Substitutions in a nanobody against an AraC family regulator

The target, a bacterial AraC family transcriptional regulator or one domain of it: MSDITSSSLDESFIQKTIKTVEEHIENPQFSVEELSSIIGMSRSNLYNKLMSITGSSPSEFIRIIRLKKSLKLLEKTQMTVAEVAYKVGFNTPKIFTHYFKEEYKMTPTEYRKQKEQSPQS

The starting binder, a 122-residue nanobody: QVQLVESGGGSVQPGESLRLSCQASGRTSDIFPMAWYRQAPGKQRELVARIVFELYIRYGDSAWGRFTISRDNTRNTVYLQMTSLNVEDTAVYYCNGQKRSRVNPGVLENYWGRGTQVTVSS

Computed backbone of the complex, before any changes:
Amino acid sequence: MSDITSSSLDESFIQKTIKTVEEHIENPQFSVEELSSIIGMSRSNLYNKLMSITGSSPSEFIRIIRLKKSLKLLEKTQMTVAEVAYKVGFNTPKIFTHYFKEEYKMTPTEYRKQKEQSPQS
Amino acid sequence: QVQLVESGGGSVQPGESLRLSCQASGRTSDIFPMAWYRQAPGKQRELVARIVFELYIRYGDSAWGRFTISRDNTRNTVYLQMTSLNVEDTAVYYCNGQKRSRVNPGVLENYWGRGTQVTVSS
Repeated sequence: MSDITSSSLDESFIQKTIKTVEEHIENPQFSVEELSSIIGMSRSNLYNKLMSITGSSPSEFIRIIRLKKSLKLLEKTQMTVAEVAYKVGFNTPKIFTHYFKEEYKMTPTEYRKQKEQSPQS
Repeated sequence: QVQLVESGGGSVQPGESLRLSCQASGRTSDIFPMAWYRQAPGKQRELVARIVFELYIRYGDSAWGRFTISRDNTRNTVYLQMTSLNVEDTAVYYCNGQKRSRVNPGVLENYWGRGTQVTVSS
């Protein structure tokens, strides 16, 4: 019989970690140290567990969740790029645009324009 | 005891699309990181996309903007939608799933499919 609790624990861990980041998403001071404290793990254990499960460091994990949230805001609101950057917890719009482009290979403005011209047009 | 079976590969022309499927069978409730990798002739295997419980997705550089990974957890099936294919996408595409070891729970055991060939040629 498989150990159902180990898979449930891993899914619960990822869900809780994502939820924790989302609950603090607007706070640019929210860090790996705060995430590890809330989750109840050392920074080293958090790193090892996130890396093994997701292939991402905790700092990458936080950043990717912020960037993913920004996609929805760019698609569904009229917020400026600067407003989106602050809403998802980046210190400046320049830093936001840098990481957005690194991850998605286009700027936030280009992304919004692409979605306004999506296949339904 | 997990089996991963890829399907949907084939030959297409540049600019066309393909959808790969990977169905997991056996004791699949514990497989939660699933991924697509590819290996072109003479190159090392590279990550194409990874999905964790439909909750967390990352793409390899070669896939970005053109490929989309998705997962149907009710069927334990992972898909790779590939669009705007070009000759450089010709490779064997492998499904990967990871499951926590029962003997050493800190270790994720890898399971691999046999691969499905994708060939893009004019």

The site is largely helical. The binder's CDR2 lies across a hydrophobic patch that includes target I14, F61 and I64, flanked by the acidic target residues D10, E11 and E103. CDR1 and CDR3 meet the edge near target S7 and S52, and framework W64 reaches target Y104.

All structures and binding outcomes here come from computation, and none has been measured. Numbering runs sequentially along each chain, without an antibody scheme. Each candidate is compared with its parent, the best design so far. Residues are the binder's unless marked as the target's.

Candidate 1 is P33A/V52L/F53L. In CDR1, P33 grazes target I53; in CDR2, V52 rests on target I53 and T54, and F53 on target D10 and E11. How does predicted affinity respond?

Result: It falls sharply, and the model cannot place the binder reliably. Reshaping neighboring CDR2 contacts may spoil the fit, but no substitution can be singled out.

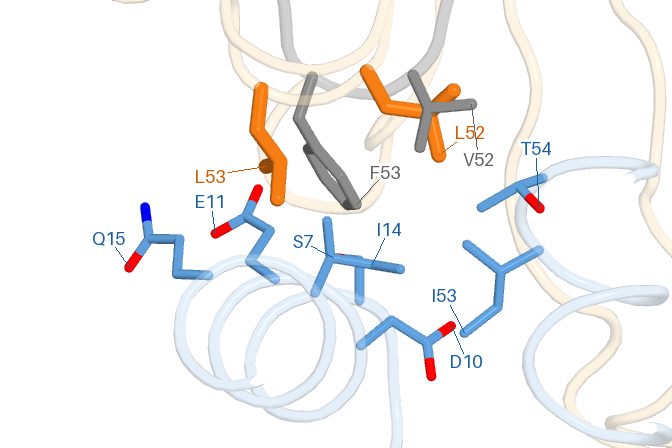
F53L and V52L near target D10, E11, I53 and T54, with old side chains gray, new ones orange and target residues blue. In every panel, a dashed line is a polar contact in that particular model; the text follows the consensus of the predictions, so the two can differ.

Candidate 2 is S29P, in CDR1, where serine only brushes target S7. Is it predicted to be a worse binder than the parent?

Result: No, it is expected to bind better, and becomes the parent. P29 still only brushes target S7. R100 gains packing against target D10, while D30 loses it at target S7 and W64 at target M106. Proline restricts the backbone, so it may steady the loop.

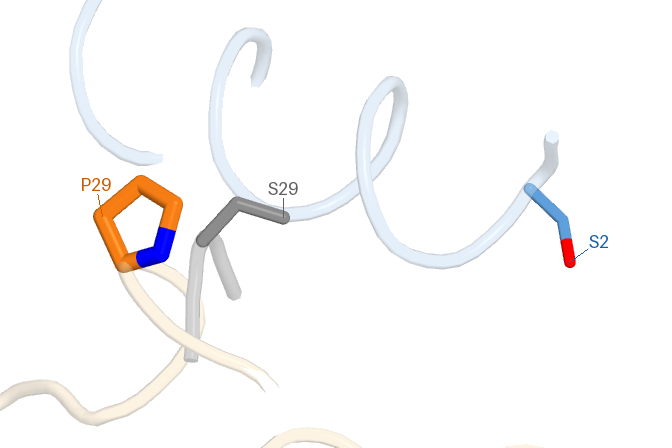
S29P with target S2.

Candidate 3 is L55S/Y56F/G106L. L55 lies against target I14 and Q15. Y56 covers target T54, S56, F61 and I64 and hydrogen-bonds to target S56, while G106 in CDR3 has no lasting contact. Is this variant worse in the model?

Result: Yes, its predicted binding is far worse. S55 only skims target I18 and K68, F56 keeps most of the packing but loses the hydrogen bond, and L106 grazes target N48. Giving up both leucine's nonpolar surface and tyrosine's hydroxyl probably explains the drop.

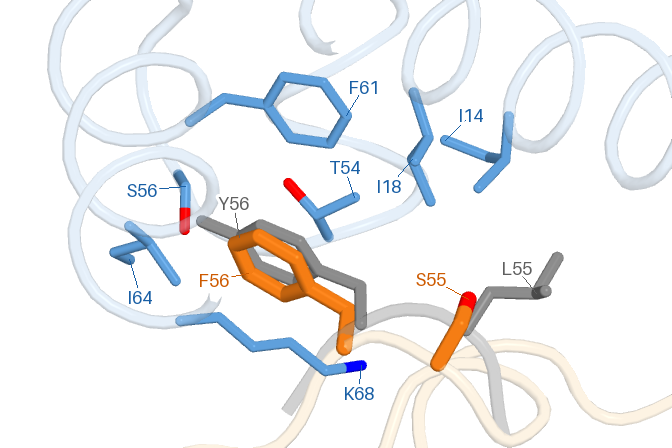
Y56F and L55S near target I14, T54, S56, F61 and I64.

Candidate 4 is F53D/L108Y. F53 rests on target D10 and E11, and L108 in CDR3 on target S52 and I53. Would the model prefer it to the parent?

Result: No, the parent is predicted to bind far better, and the variant finds no dependable pose. An aspartate facing acidic residues would plausibly be repelled, though the bulkier Y108 may contribute.

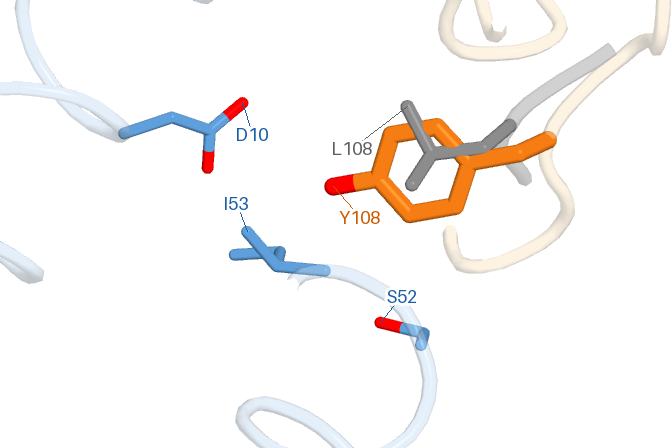
L108Y overlaid on the parent's pose, near target D10, S52 and I53.

Candidate 5 is E54D/G106L. Neither E54, in CDR2, nor G106 holds a steady contact. Does the variant lose predicted affinity?

Result: No, computed affinity is preserved, and the parent stays. Neither new side chain engages the target. R75 gains a salt bridge to target E11 while R100 loses packing on target D10, changes that may offset each other.

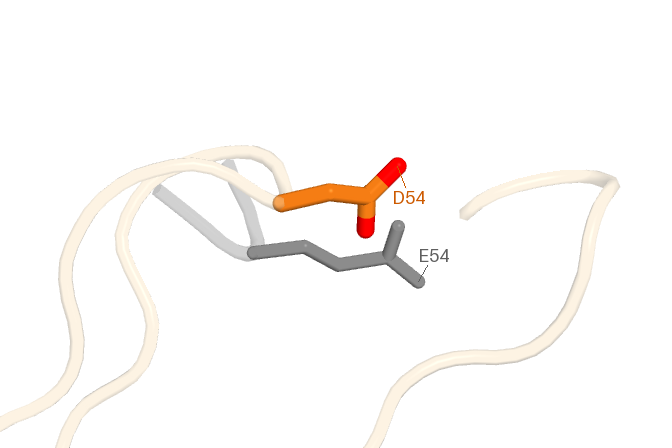
E54D, with no target residue close enough to draw.

Candidate 6 is R102S/G106L, at CDR3 positions with no persistent target contact. True or false: it strengthens predicted binding.

Result: False; modelled binding is essentially unchanged, and the parent stays. Both positions remain off the interface. With G106L tolerated again, the loss in candidate 3 more likely came from CDR2.

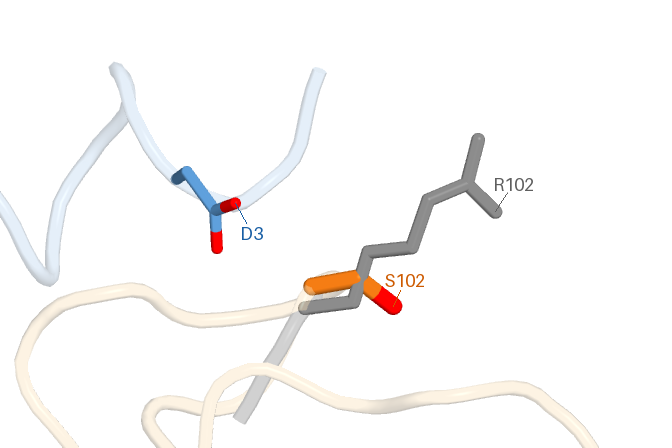
R102S with target D3.

Candidate 7 is P33A/E54D. P33 lightly touches target I53, and E54 has no steady partner. What happens to predicted affinity?

Result: It increases, and this becomes the parent. A33 leaves the target, and D54 sits near the like-charged target E11. R50 trades packing on target T54 for hydrogen bonds to the backbone of target I53 and T54. R75 pairs with target E11, while F32 and R100 lose packing on target D10. The gain may be indirect, through better seating of R50, and neither substitution is isolated.

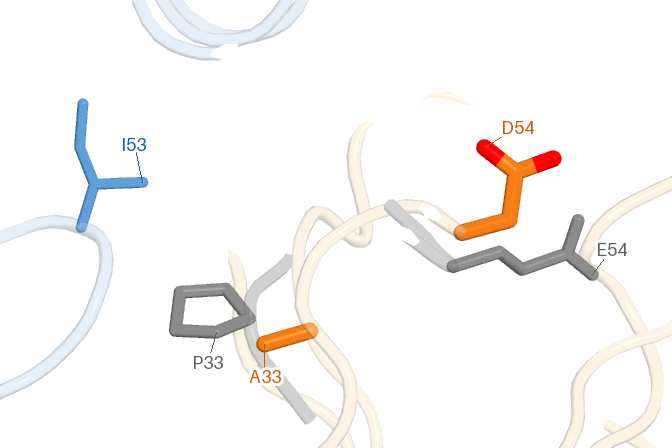
P33A and E54D with target I53.

Candidate 8 is F53H/L55V. F53 lies against target D10 and E11, and L55 against target I14 and Q15. Is it a worse binder than the parent in the prediction?

Result: Yes, it is predicted to bind far worse, with no trustworthy pose. Histidine is smaller and more polar than phenylalanine, and valine is shorter than leucine, so either could leave the surface poorly covered.

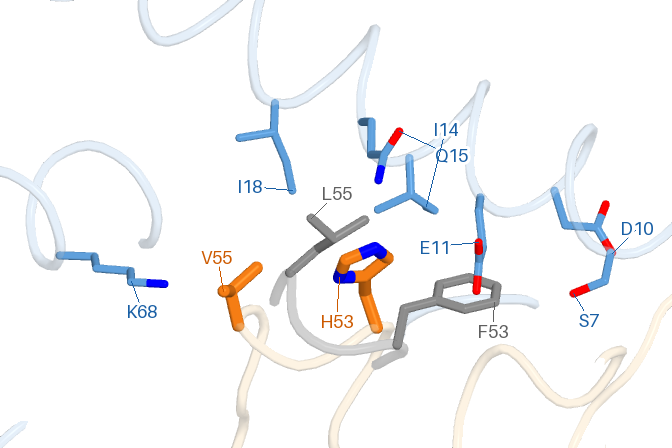
F53H and L55V near target D10, E11, I14 and Q15.

Candidate 9 is F32W/R100H/L108Y. F32 in CDR1 rests on target I53, R100 in CDR3 forms a salt bridge with target D10, and L108 grazes target S52. Is its expected binding worse than the parent's?

Result: Yes, it is predicted to be worse. W32 and Y108 add bulk without new partners. H100 lies against target S6 and hydrogen-bonds to target D10, but the salt bridge is gone. Losing that charge pair is a likely cause, since histidine is mostly neutral.

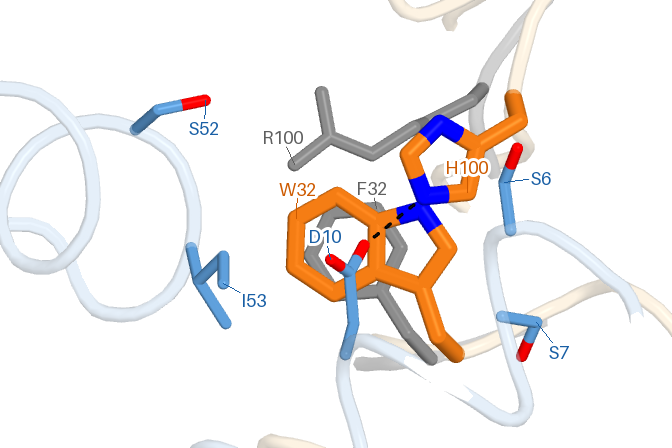
R100H and F32W near target S6, D10 and I53.

Candidate 10 is F32I/D54N/Y56W. F32 contacts target I53, and D54 sits near target E11. Y56 covers target T54, F61 and I64 and hydrogen-bonds to target S56. Would it be preferred over the parent?

Result: Yes, it is predicted to bind better, and becomes the parent. W56 gives up the hydrogen bond but extends to target I18 and I65, N54 removes the like-charge pairing, and I32 shifts to target D10. The P29 backbone bonds to target S7, and L108 settles on target S52. Lost are R58's links to target S56 and E60 and R75's to target E11. Fuller hydrophobic coverage and less repulsion may outweigh those losses.

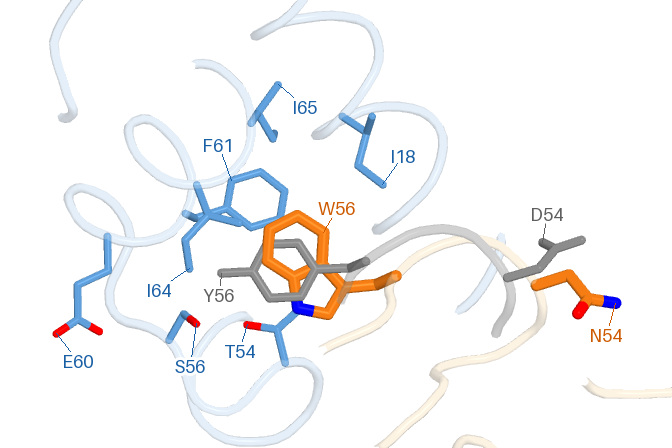
Y56W and D54N near target I18, T54, F61, I64 and I65.

Candidate 11 is D30N/F53P. D30 in CDR1 skims target T5 and S7, and F53 lies across target S7, D10 and E11. Does the variant lose affinity in the model?

Result: Yes, much of the predicted affinity is lost. N30 brushes target D3 and S6, and P53 retains only a glancing touch on target E11, although W56 gains a hydrogen bond to the target T54 backbone. Removing the aromatic ring is the likelier cause, and proline may also distort CDR2.

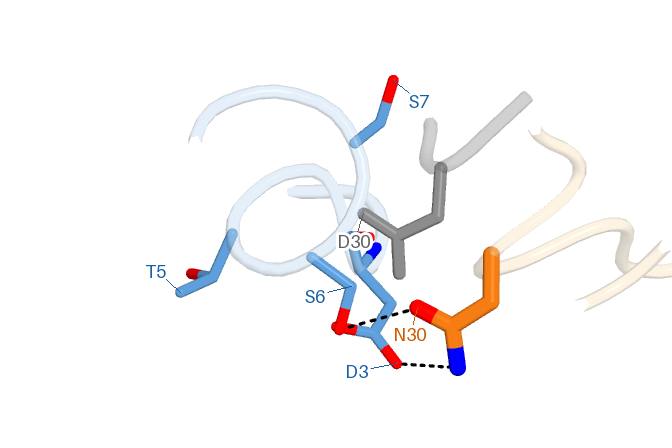
D30N near target D3, T5, S6 and S7.

Candidate 12 is D30Y, replacing the aspartate that skims target T5 and S7. True or false: it strengthens computed binding.

Result: False; predicted binding is about the same, and the parent stays. Y30 rests on target D3 and I4, and K99 pairs with target D3, but P29 and F53 lose their hold on target S7. One set of edge contacts seems to replace another.

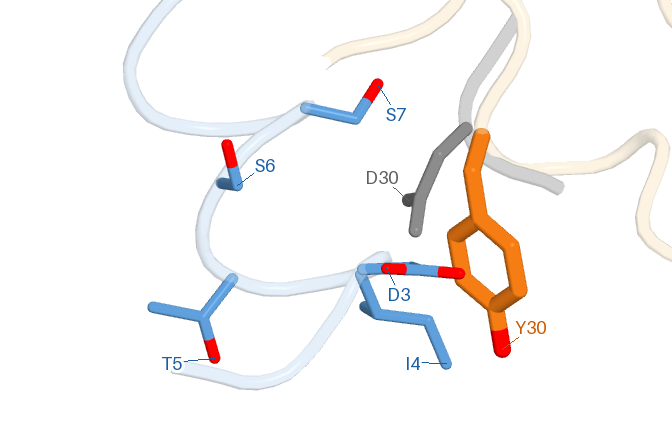
D30Y near target D3, I4 and S7.

Candidate 13 is N54D/W56F. N54 has no lasting contact, while W56 spans target I18, T54, F61, I64 and I65. What is the effect on predicted affinity?

Result: It drops steeply, and no reliable pose emerges. Phenylalanine has neither tryptophan's reach nor tyrosine's hydroxyl, which may be why both candidates carrying F56 fare badly. Restoring a negative charge near target E11 could add to the loss.

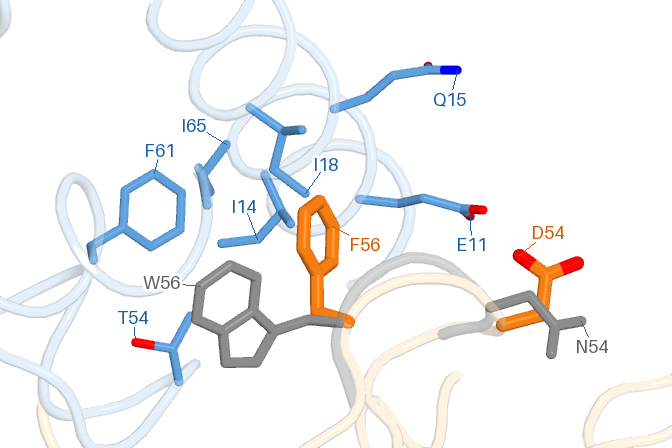
W56F and N54D overlaid on the parent's pose, near target E11, I18, F61 and I65.

Candidate 14 is L55S/W56Y/G106N. L55 contacts target I14 and Q15, W56 covers the hydrophobic patch, and G106 grazes target S52. Is it expected to be a worse binder than the parent?

Result: Yes, modelled binding is worse. S55 only skims target I14, I18 and K68, and N106 adds no contact. Y56 loses target I18 and I65 but bonds to target S56, and R58 regains target S56 and E60. These polar links apparently cannot make up for the missing nonpolar packing.

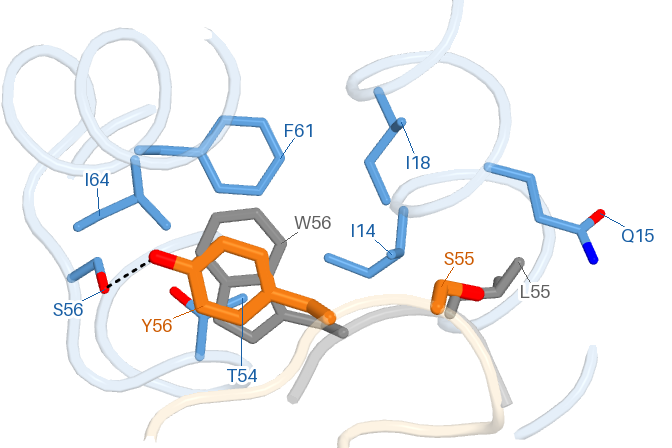
W56Y and L55S near target I14, Q15, I18, S56 and F61.

Candidate 15 is I32F, restoring the original residue where isoleucine rests on target D10. Is it worse than the parent in the model?

Result: No, the two are predicted to be comparable, and the parent stays. F32 returns to target I53, R100 bonds to target S52, and P29 loses its bond to target S7. This suggests that candidate 10 owed its gain to Y56W, D54N or both.

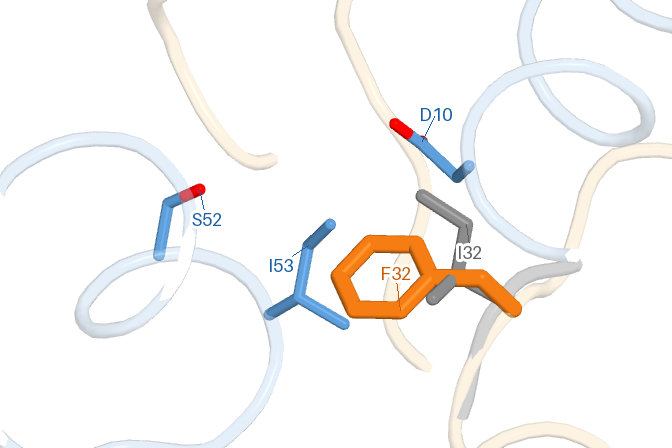
I32F near target D10, S52 and I53.

Candidate 16 is D30E, lengthening the side chain that brushes target T5 and S7. Would the model prefer it?

Result: No; neither is predicted to bind better, so the parent stays. E30 only grazes target S7. Position 30 looks permissive, which points further toward F53P as the problem in candidate 11.

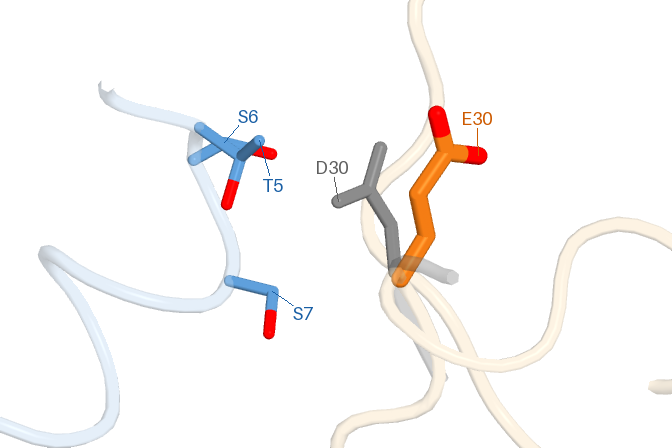
D30E near target T5, S6 and S7.

Candidate 17 is P29F/F53Y. The P29 backbone hydrogen-bonds to target S7, and F53 lies across target S7, D10 and E11. Does the variant lose predicted affinity?

Result: No, computed affinity holds, and the parent stays. F29 leaves the target. Y53 keeps the packing on target D10 and E11 and hydrogen-bonds to target S8 and the backbone of target E11. D30 also bonds to target S8 but nears the like-charged target D10. Keeping a six-membered aromatic ring probably preserves the fit, and the new bonds may offset the loss of proline.

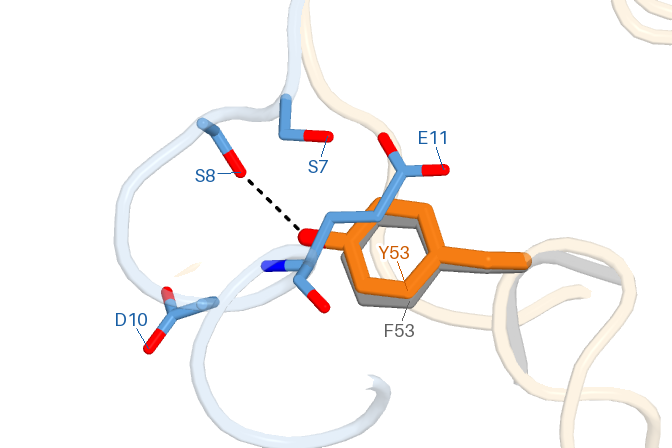
F53Y near target S7, S8, D10 and E11.

The best design overall is candidate 10. It carries S29P/F32I/P33A/E54N/Y56W relative to the start and is predicted to bind far better, with a confidently modelled interface.

Its sequence: QVQLVESGGGSVQPGESLRLSCQASGRTPDIIAMAWYRQAPGKQRELVARIVFNLWIRYGDSAWGRFTISRDNTRNTVYLQMTSLNVEDTAVYYCNGQKRSRVNPGVLENYWGRGTQVTVSS

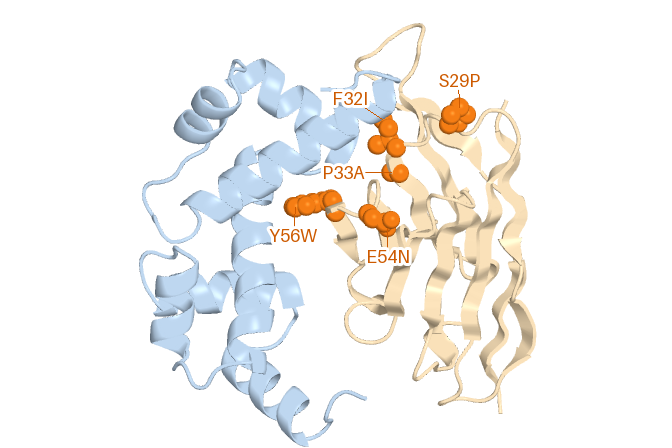
The final complex, with the target pale blue, the binder pale orange and side chains that differ from the start as orange spheres.

The predictions favor an interface carried by CDR2: phenylalanine or tyrosine at 53 over target D10 and E11, leucine at 55 against target I14 and Q15, and tryptophan at 56 on the patch around target F61. Neutral asparagine at 54 appears to suit the acidic surroundings. In CDR1, proline at 29 helps, and alanine at 33 may.

Around that core, the favored design pairs R100 with target D10, R58 with target E103 and D61 with target K105. R50 bonds to the target I53 backbone, and W64 rests on target L71, Y104 and Y111. Of these, only R100 was varied. Positions 30, 32, 102 and 106 seem more forgiving.

The predictions disfavor leucine, aspartate, histidine or proline at 53, serine or valine at 55, phenylalanine at 56 and histidine at 100, although each appeared only alongside other substitutions.